The target is an Hpt domain-containing protein from Thiomicrospira: MSQILDYDNLNMLKDVIGDDLKAILKSFNEITPQLIGQLAQAINQQNAPEVRHHAHTLKGSAANVGAIELPALCYELENMGQAGELKGAEAIFSQIQTSYANLASAVNDYINTEL

Our starting binder is a nanobody, numbered sequentially along its chain: QVQLQESGGGLVAAGGSLRLSCAASGNLFRNFDMGWYRQAPGKERELVASIISIGRTYYADSVKGRFTISRDNAKNTVYLAMASLKPEDTAVYYCAAHPGIGIFSGKLEEDDVDYWGQGTQVTVSS

Every structure and binding outcome here is a computed prediction, not a measurement.

The first candidate gives the binder arginine in place of Ile54, tyrosine in place of Gly100 and asparagine in place of Tyr115, and there is reason to expect weaker binding. In the parent, Ile54 of CDR2 rests against the target's Asp20 and Ile24, while the two CDR3 residues only graze the surface. The candidate cannot be placed reliably, and we cannot single out a cause.

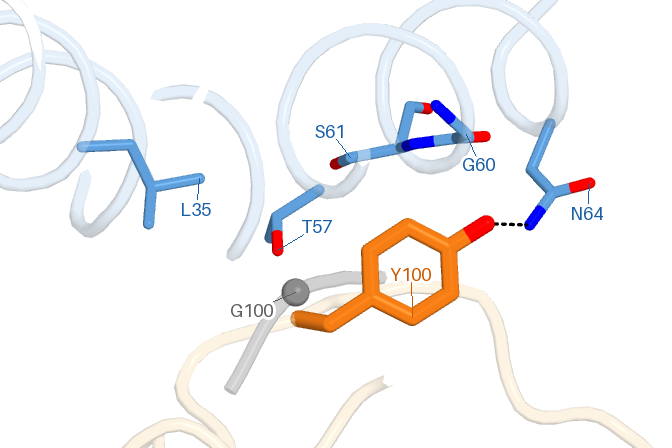
Tyrosine (new, orange) in place of Gly100 (old, gray), with target residues including Thr57 and Ser61 in blue. Throughout, dashed lines are the polar contacts of just the one model drawn; a bond that most other predictions lack is treated as absent in the text.

Next come threonine in place of Leu28 and leucine in place of Asn31, both in CDR1. The predicted direction for binding is downward. Leu28 lies against the target's Ile31 and Gln34, and Asn31 hydrogen-bonds to its Ser27. The new pose is uncertain, but threonine offers less hydrophobic surface, and a leucine side chain cannot make that bond.

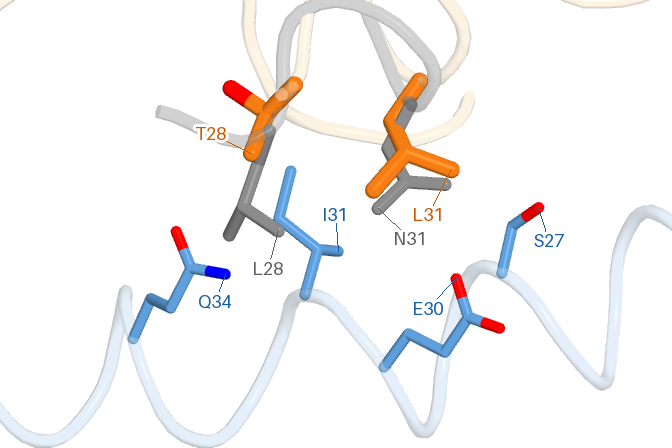
Leucine in place of Asn31 and threonine in place of Leu28, with target Ser27, Ile31 and Gln34.

Given glutamate alone in place of Gly100, modeled binding drops. The glycine brushes the target's Ile31, Thr57 and Ser61. No trustworthy pose emerges, though we might infer that a carboxylate is costly to bury among these uncharged neighbors.

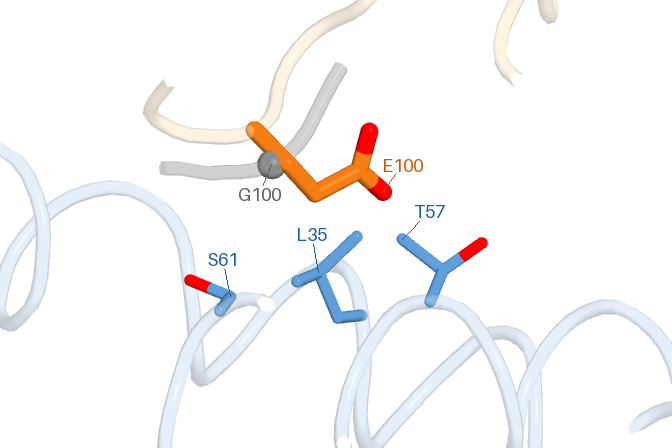
Glutamate in place of Gly100, with target Leu35, Thr57 and Ser61.

With tryptophan in place of Phe32, phenylalanine in place of Arg56 and arginine in place of Ile101, predicted binding weakens sharply. The parent's Phe32 touches target Ile31, Arg56 forms a salt bridge with target Asp20, and Ile101 nestles among target Ser27, Phe28, Ser61 and Val65. Removing an ion pair and charging a partly hydrophobic site could both hurt, but the new arrangement is unresolved.

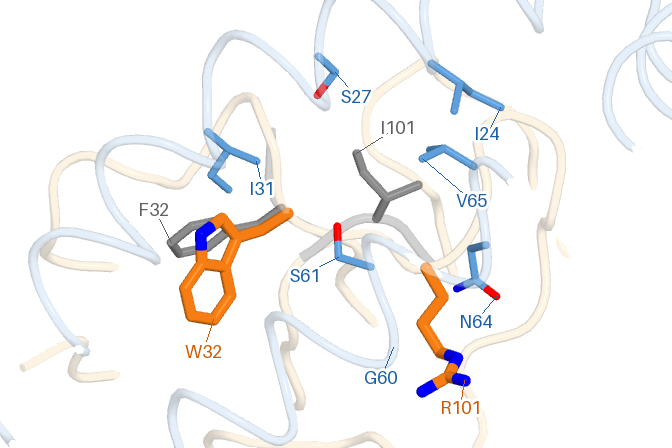
Arginine in place of Ile101 and tryptophan in place of Phe32, overlaid on the parent's pose, with target Ile31, Ser61 and Val65.

Now the binder takes tyrosine in place of Asp111, in CDR3. What follows is an enhancement of predicted binding. The aspartate hardly reaches the target's His56. Tyrosine lies against that histidine and target Arg52, hydrogen-bonds to the arginine, and adds a backbone hydrogen bond with target His53. Its reach and broad ring probably explain the gain, and this candidate becomes the parent.

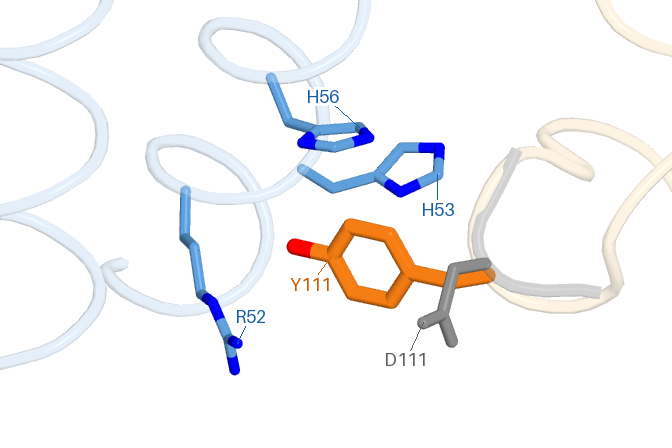
Tyrosine in place of Asp111, the old binder overlaid on the new pose, with target Arg52, His53 and His56.

In this model, valine in place of Ile54 and leucine in place of Gly100 appear to leave the nanobody worse at binding. Valine keeps the contacts with target Asp20 and Ile24. Leu100 takes over target Ser27 and Phe28 from Ile101, which now meets target Gly60, and Asn31 loses target Ile31. The loop seems to shift, perhaps costing more than its new contacts return.

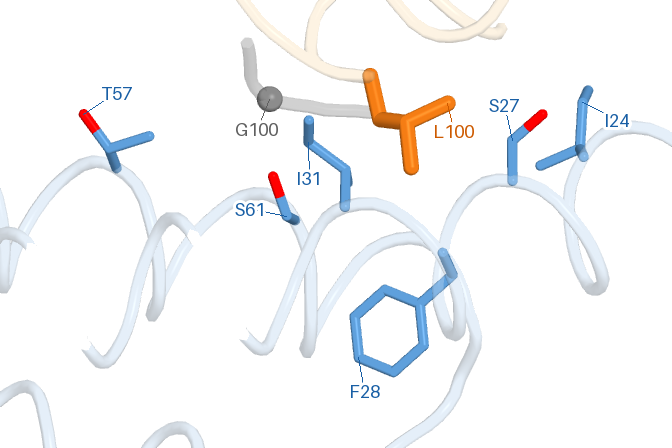
Leucine in place of Gly100, with target Ser27, Phe28 and Ile31.

With valine in place of Ile54, alanine in place of Pro99 and proline in place of Tyr111, there is reason to expect stronger binding. Valine keeps the same partners, and Arg56 gains a hydrogen bond to the backbone of target Ile17. Yet position 99 loosens its hold on target Leu35, and the tyrosine's interactions largely vanish, so the contacts do not readily explain the result. All three substitutions carry forward.

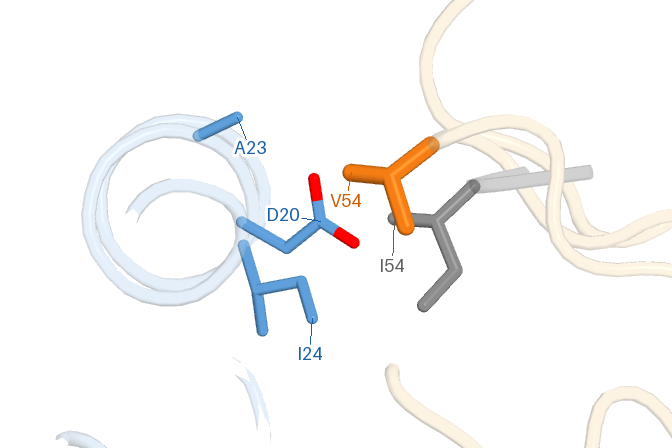
Valine in place of Ile54, with target Asp20, Ala23 and Ile24.

Consider lysine in place of Arg30, leucine in place of Gly100 and histidine in place of Gly102. The predicted direction for binding is upward. Lysine forms a salt bridge with target Glu30, where this parent's arginine has no lasting contact. Leu100 now settles on target Thr57, while position 102 gives up a backbone hydrogen bond to target Asn64. Phe32 and Ile103 gain contacts with target Ile31 and Ile17, respectively, although Arg56 lets go of Ile17. The credit cannot be divided, and all three enter the parent.

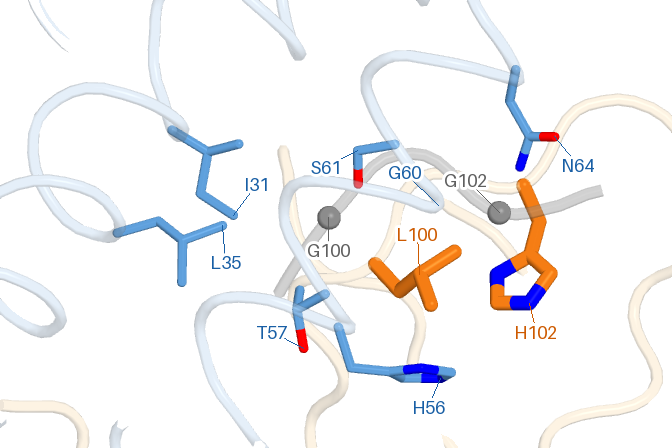
Leucine in place of Gly100 and histidine in place of Gly102, with target Thr57, Gly60 and Asn64.

Given methionine in place of Val113, computed binding drops steeply. This CDR3 valine only skims target His53, and methionine finds no stable partner. The contacts do not explain such a loss; possibly the branched valine supports the loop's shape.

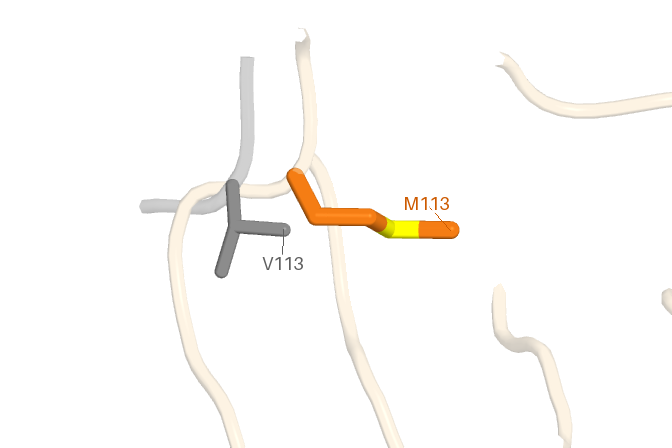
Methionine in place of Val113, with no target residue near enough to draw.

With valine in place of Asn31 and leucine in place of Phe104, predicted binding weakens greatly. In the parent, Asn31 hydrogen-bonds to target Ser27 and Glu30, and Phe104 covers the target's hydrophobic Leu13, Val16 and Ile17. Valine's side chain cannot supply those bonds, a plausible cause, although we have no dependable pose.

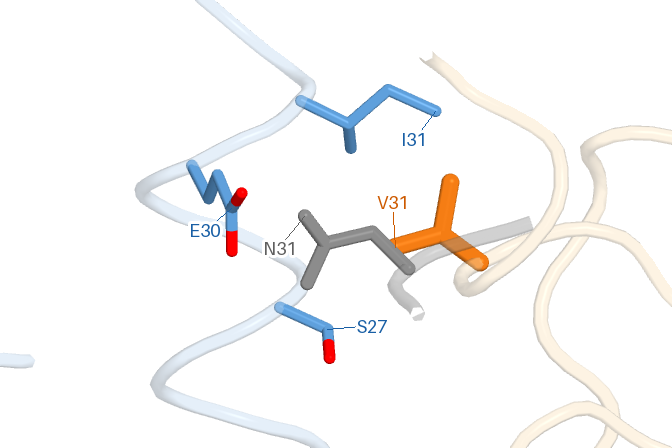
Valine in place of Asn31, with target Ser27, Glu30 and Ile31.

The binder next takes valine in place of Asn31 with methionine in place of Val113. What follows is a severe impairment of predicted binding, with no settled geometry. The asparagine's hydrogen-bonding amide is gone again, but methionine is already very damaging alone, so valine's share is unclear.

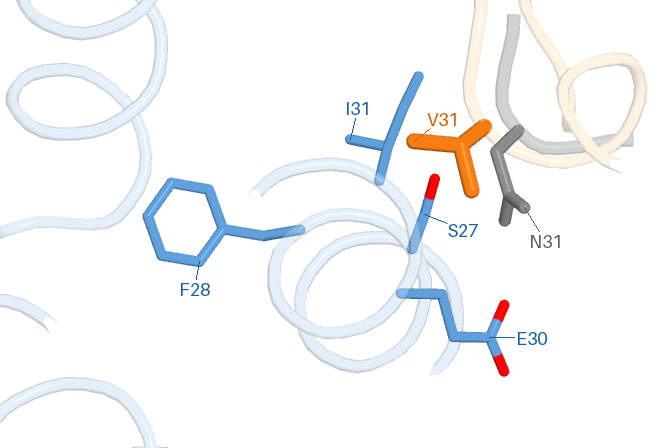
Valine in place of Asn31, overlaid on the parent's pose, with target Ser27, Glu30 and Ile31.

In this model, leucine in place of both Phe104 and Gly106 appears to leave the nanobody better at binding. Leu104 keeps target Leu13 and Val16 but releases Ile17, and position 106 still makes no persistent contact. Nearby, Ile101 gains target Ile31, and Ile103 trades target Ile17 for Val65. The pair may let CDR3 seat its isoleucines more snugly, and both substitutions are kept.

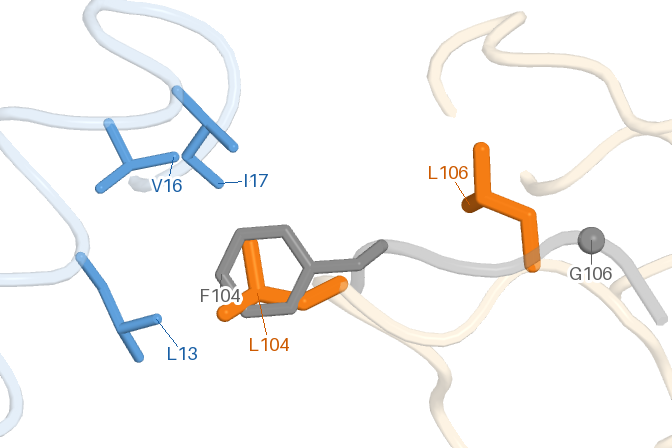
Leucine in place of Phe104 and Gly106, with target Leu13, Val16 and Ile17.

With serine in place of Asn31, aspartate in place of Ser53 and phenylalanine in place of Ile101, there is reason to expect much weaker binding. The parent's Ile101 fits among target Ser27, Phe28, Ile31 and Ser61, with backbone hydrogen bonds to Ser61 and Asn64. Lacking a reliable pose, we can only speculate: a ring may crowd that site, serine may fall short of Asn31's partners, and aspartate brings charge near target Ile24.

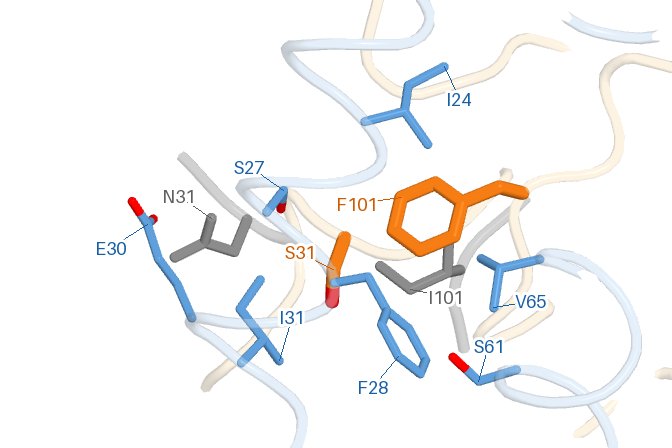
Phenylalanine in place of Ile101 and serine in place of Asn31, with target Ser27, Phe28 and Glu30.

Take aspartate in place of Leu28, proline in place of Ala99 and threonine in place of Ile103. Predicted binding heads steeply downward. In the parent, Leu28 meets target Gln34, Ala99 makes only glancing contact, and Ile103 sits among target Leu13, Ile24, Asn64 and Val65. The candidate's placement is uncertain, but making two hydrophobic contact residues polar is a likely cost.

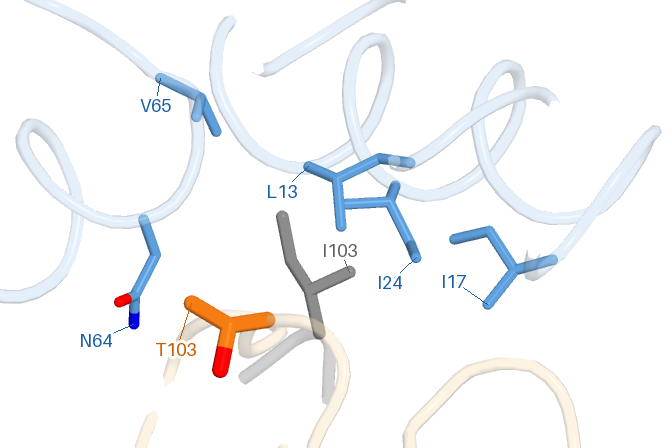
Threonine in place of Ile103, with target Leu13, Ile24, Asn64 and Val65.

Given just leucine in place of Ile103, modeled binding drops sharply. Leucine retains target Ile24 and Asn64 and picks up Ile17, but loses Leu13 and Val65. These side chains are isomers, so the site apparently selects for shape as well as hydrophobicity.

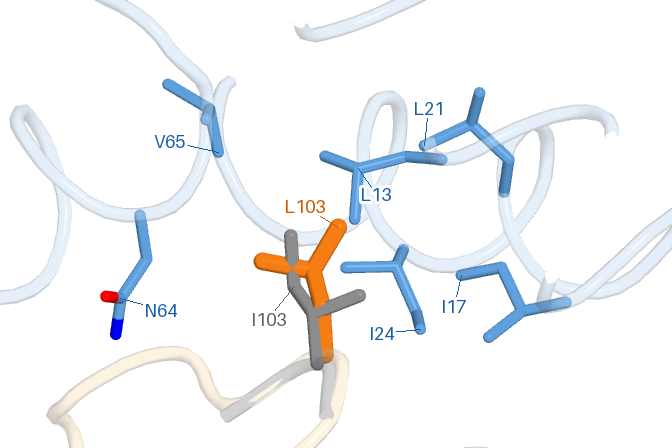
Leucine in place of Ile103, with target Leu13, Ile17, Ile24 and Val65.

With valine alone in place of Asn31, predicted binding weakens. Valine lies against target Ser27, Glu30 and Ile31, but the hydrogen bonds to Ser27 and Glu30 disappear. Filling the space seems a poor substitute for the amide's polar interactions.

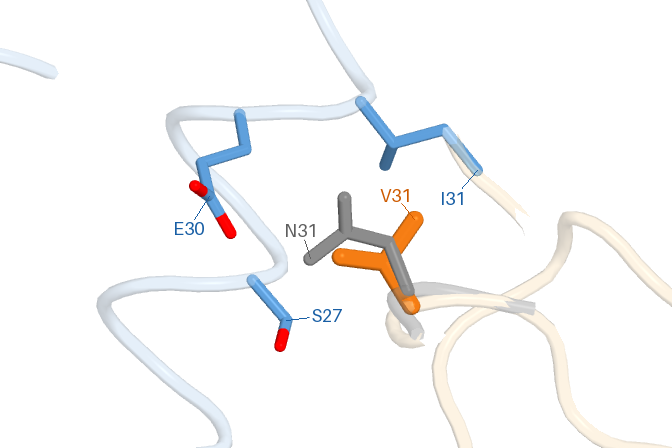
Valine in place of Asn31, with target Ser27, Glu30 and Ile31.

Now the binder takes tyrosine in place of Phe32, threonine in place of Leu100 and leucine in place of Asp112. What follows is a large impairment of predicted binding. Tyrosine keeps target Ile31, and threonine keeps target Gly60 but loses Thr57. Leu112 touches target His53 and His56 without the aspartate's hydrogen bond to His56, and Ile103 slips off target Val65. Any of these losses may contribute.

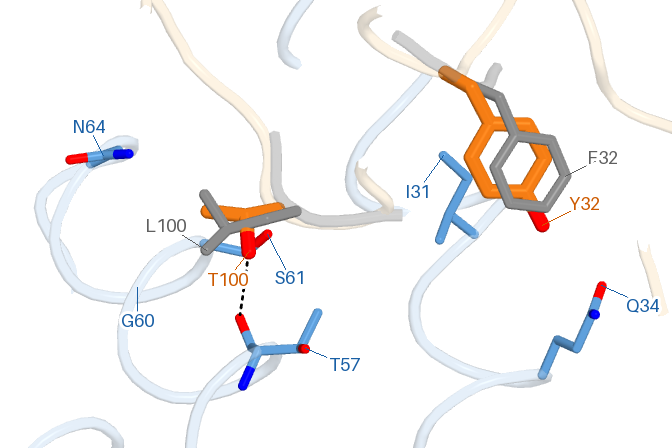
Threonine in place of Leu100 and tyrosine in place of Phe32, with target Ile31, Thr57 and Gly60.

The best design, predicted to bind far better than the start, carries Lys30, Val54, Ala99, Leu100, His102, Leu104, Leu106 and Pro111: QVQLQESGGGLVAAGGSLRLSCAASGNLFKNFDMGWYRQAPGKERELVASIISVGRTYYADSVKGRFTISRDNAKNTVYLAMASLKPEDTAVYYCAAHALIHILSLKLEEPDVDYWGQGTQVTVSS

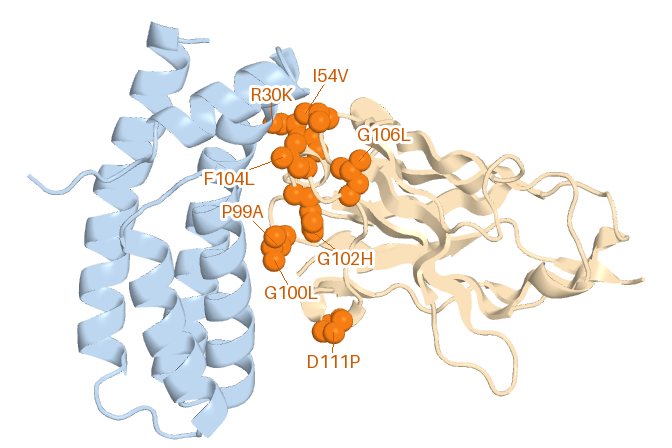
The final complex, target pale blue and binder pale orange, with side chains that differ from the start as orange spheres.

So what does this target want? The predictions favor an aliphatic CDR3 against its helices: Ile101 by target Phe28 and Ser61, Ile103 reaching target Leu13 and Val65, and Leu104 on target Leu13 and Val16. Leucine at binder position 100 appears to suit when the loop lets it rest on target Thr57.

Around that core, they favor polar partners: Asn31 bonding to target Ser27 and Glu30, positive charges at 30 and 56 facing target Glu30 and Asp20, and aspartates at 112 and 114 meeting target His56 and His53. In the binder, they argue against glutamate at 100, valine at 31, methionine at 113 and even leucine at 103. Less certainly, since those substitutions come in groups, they also discourage a charged or aromatic residue at 101 and a polar one at 103.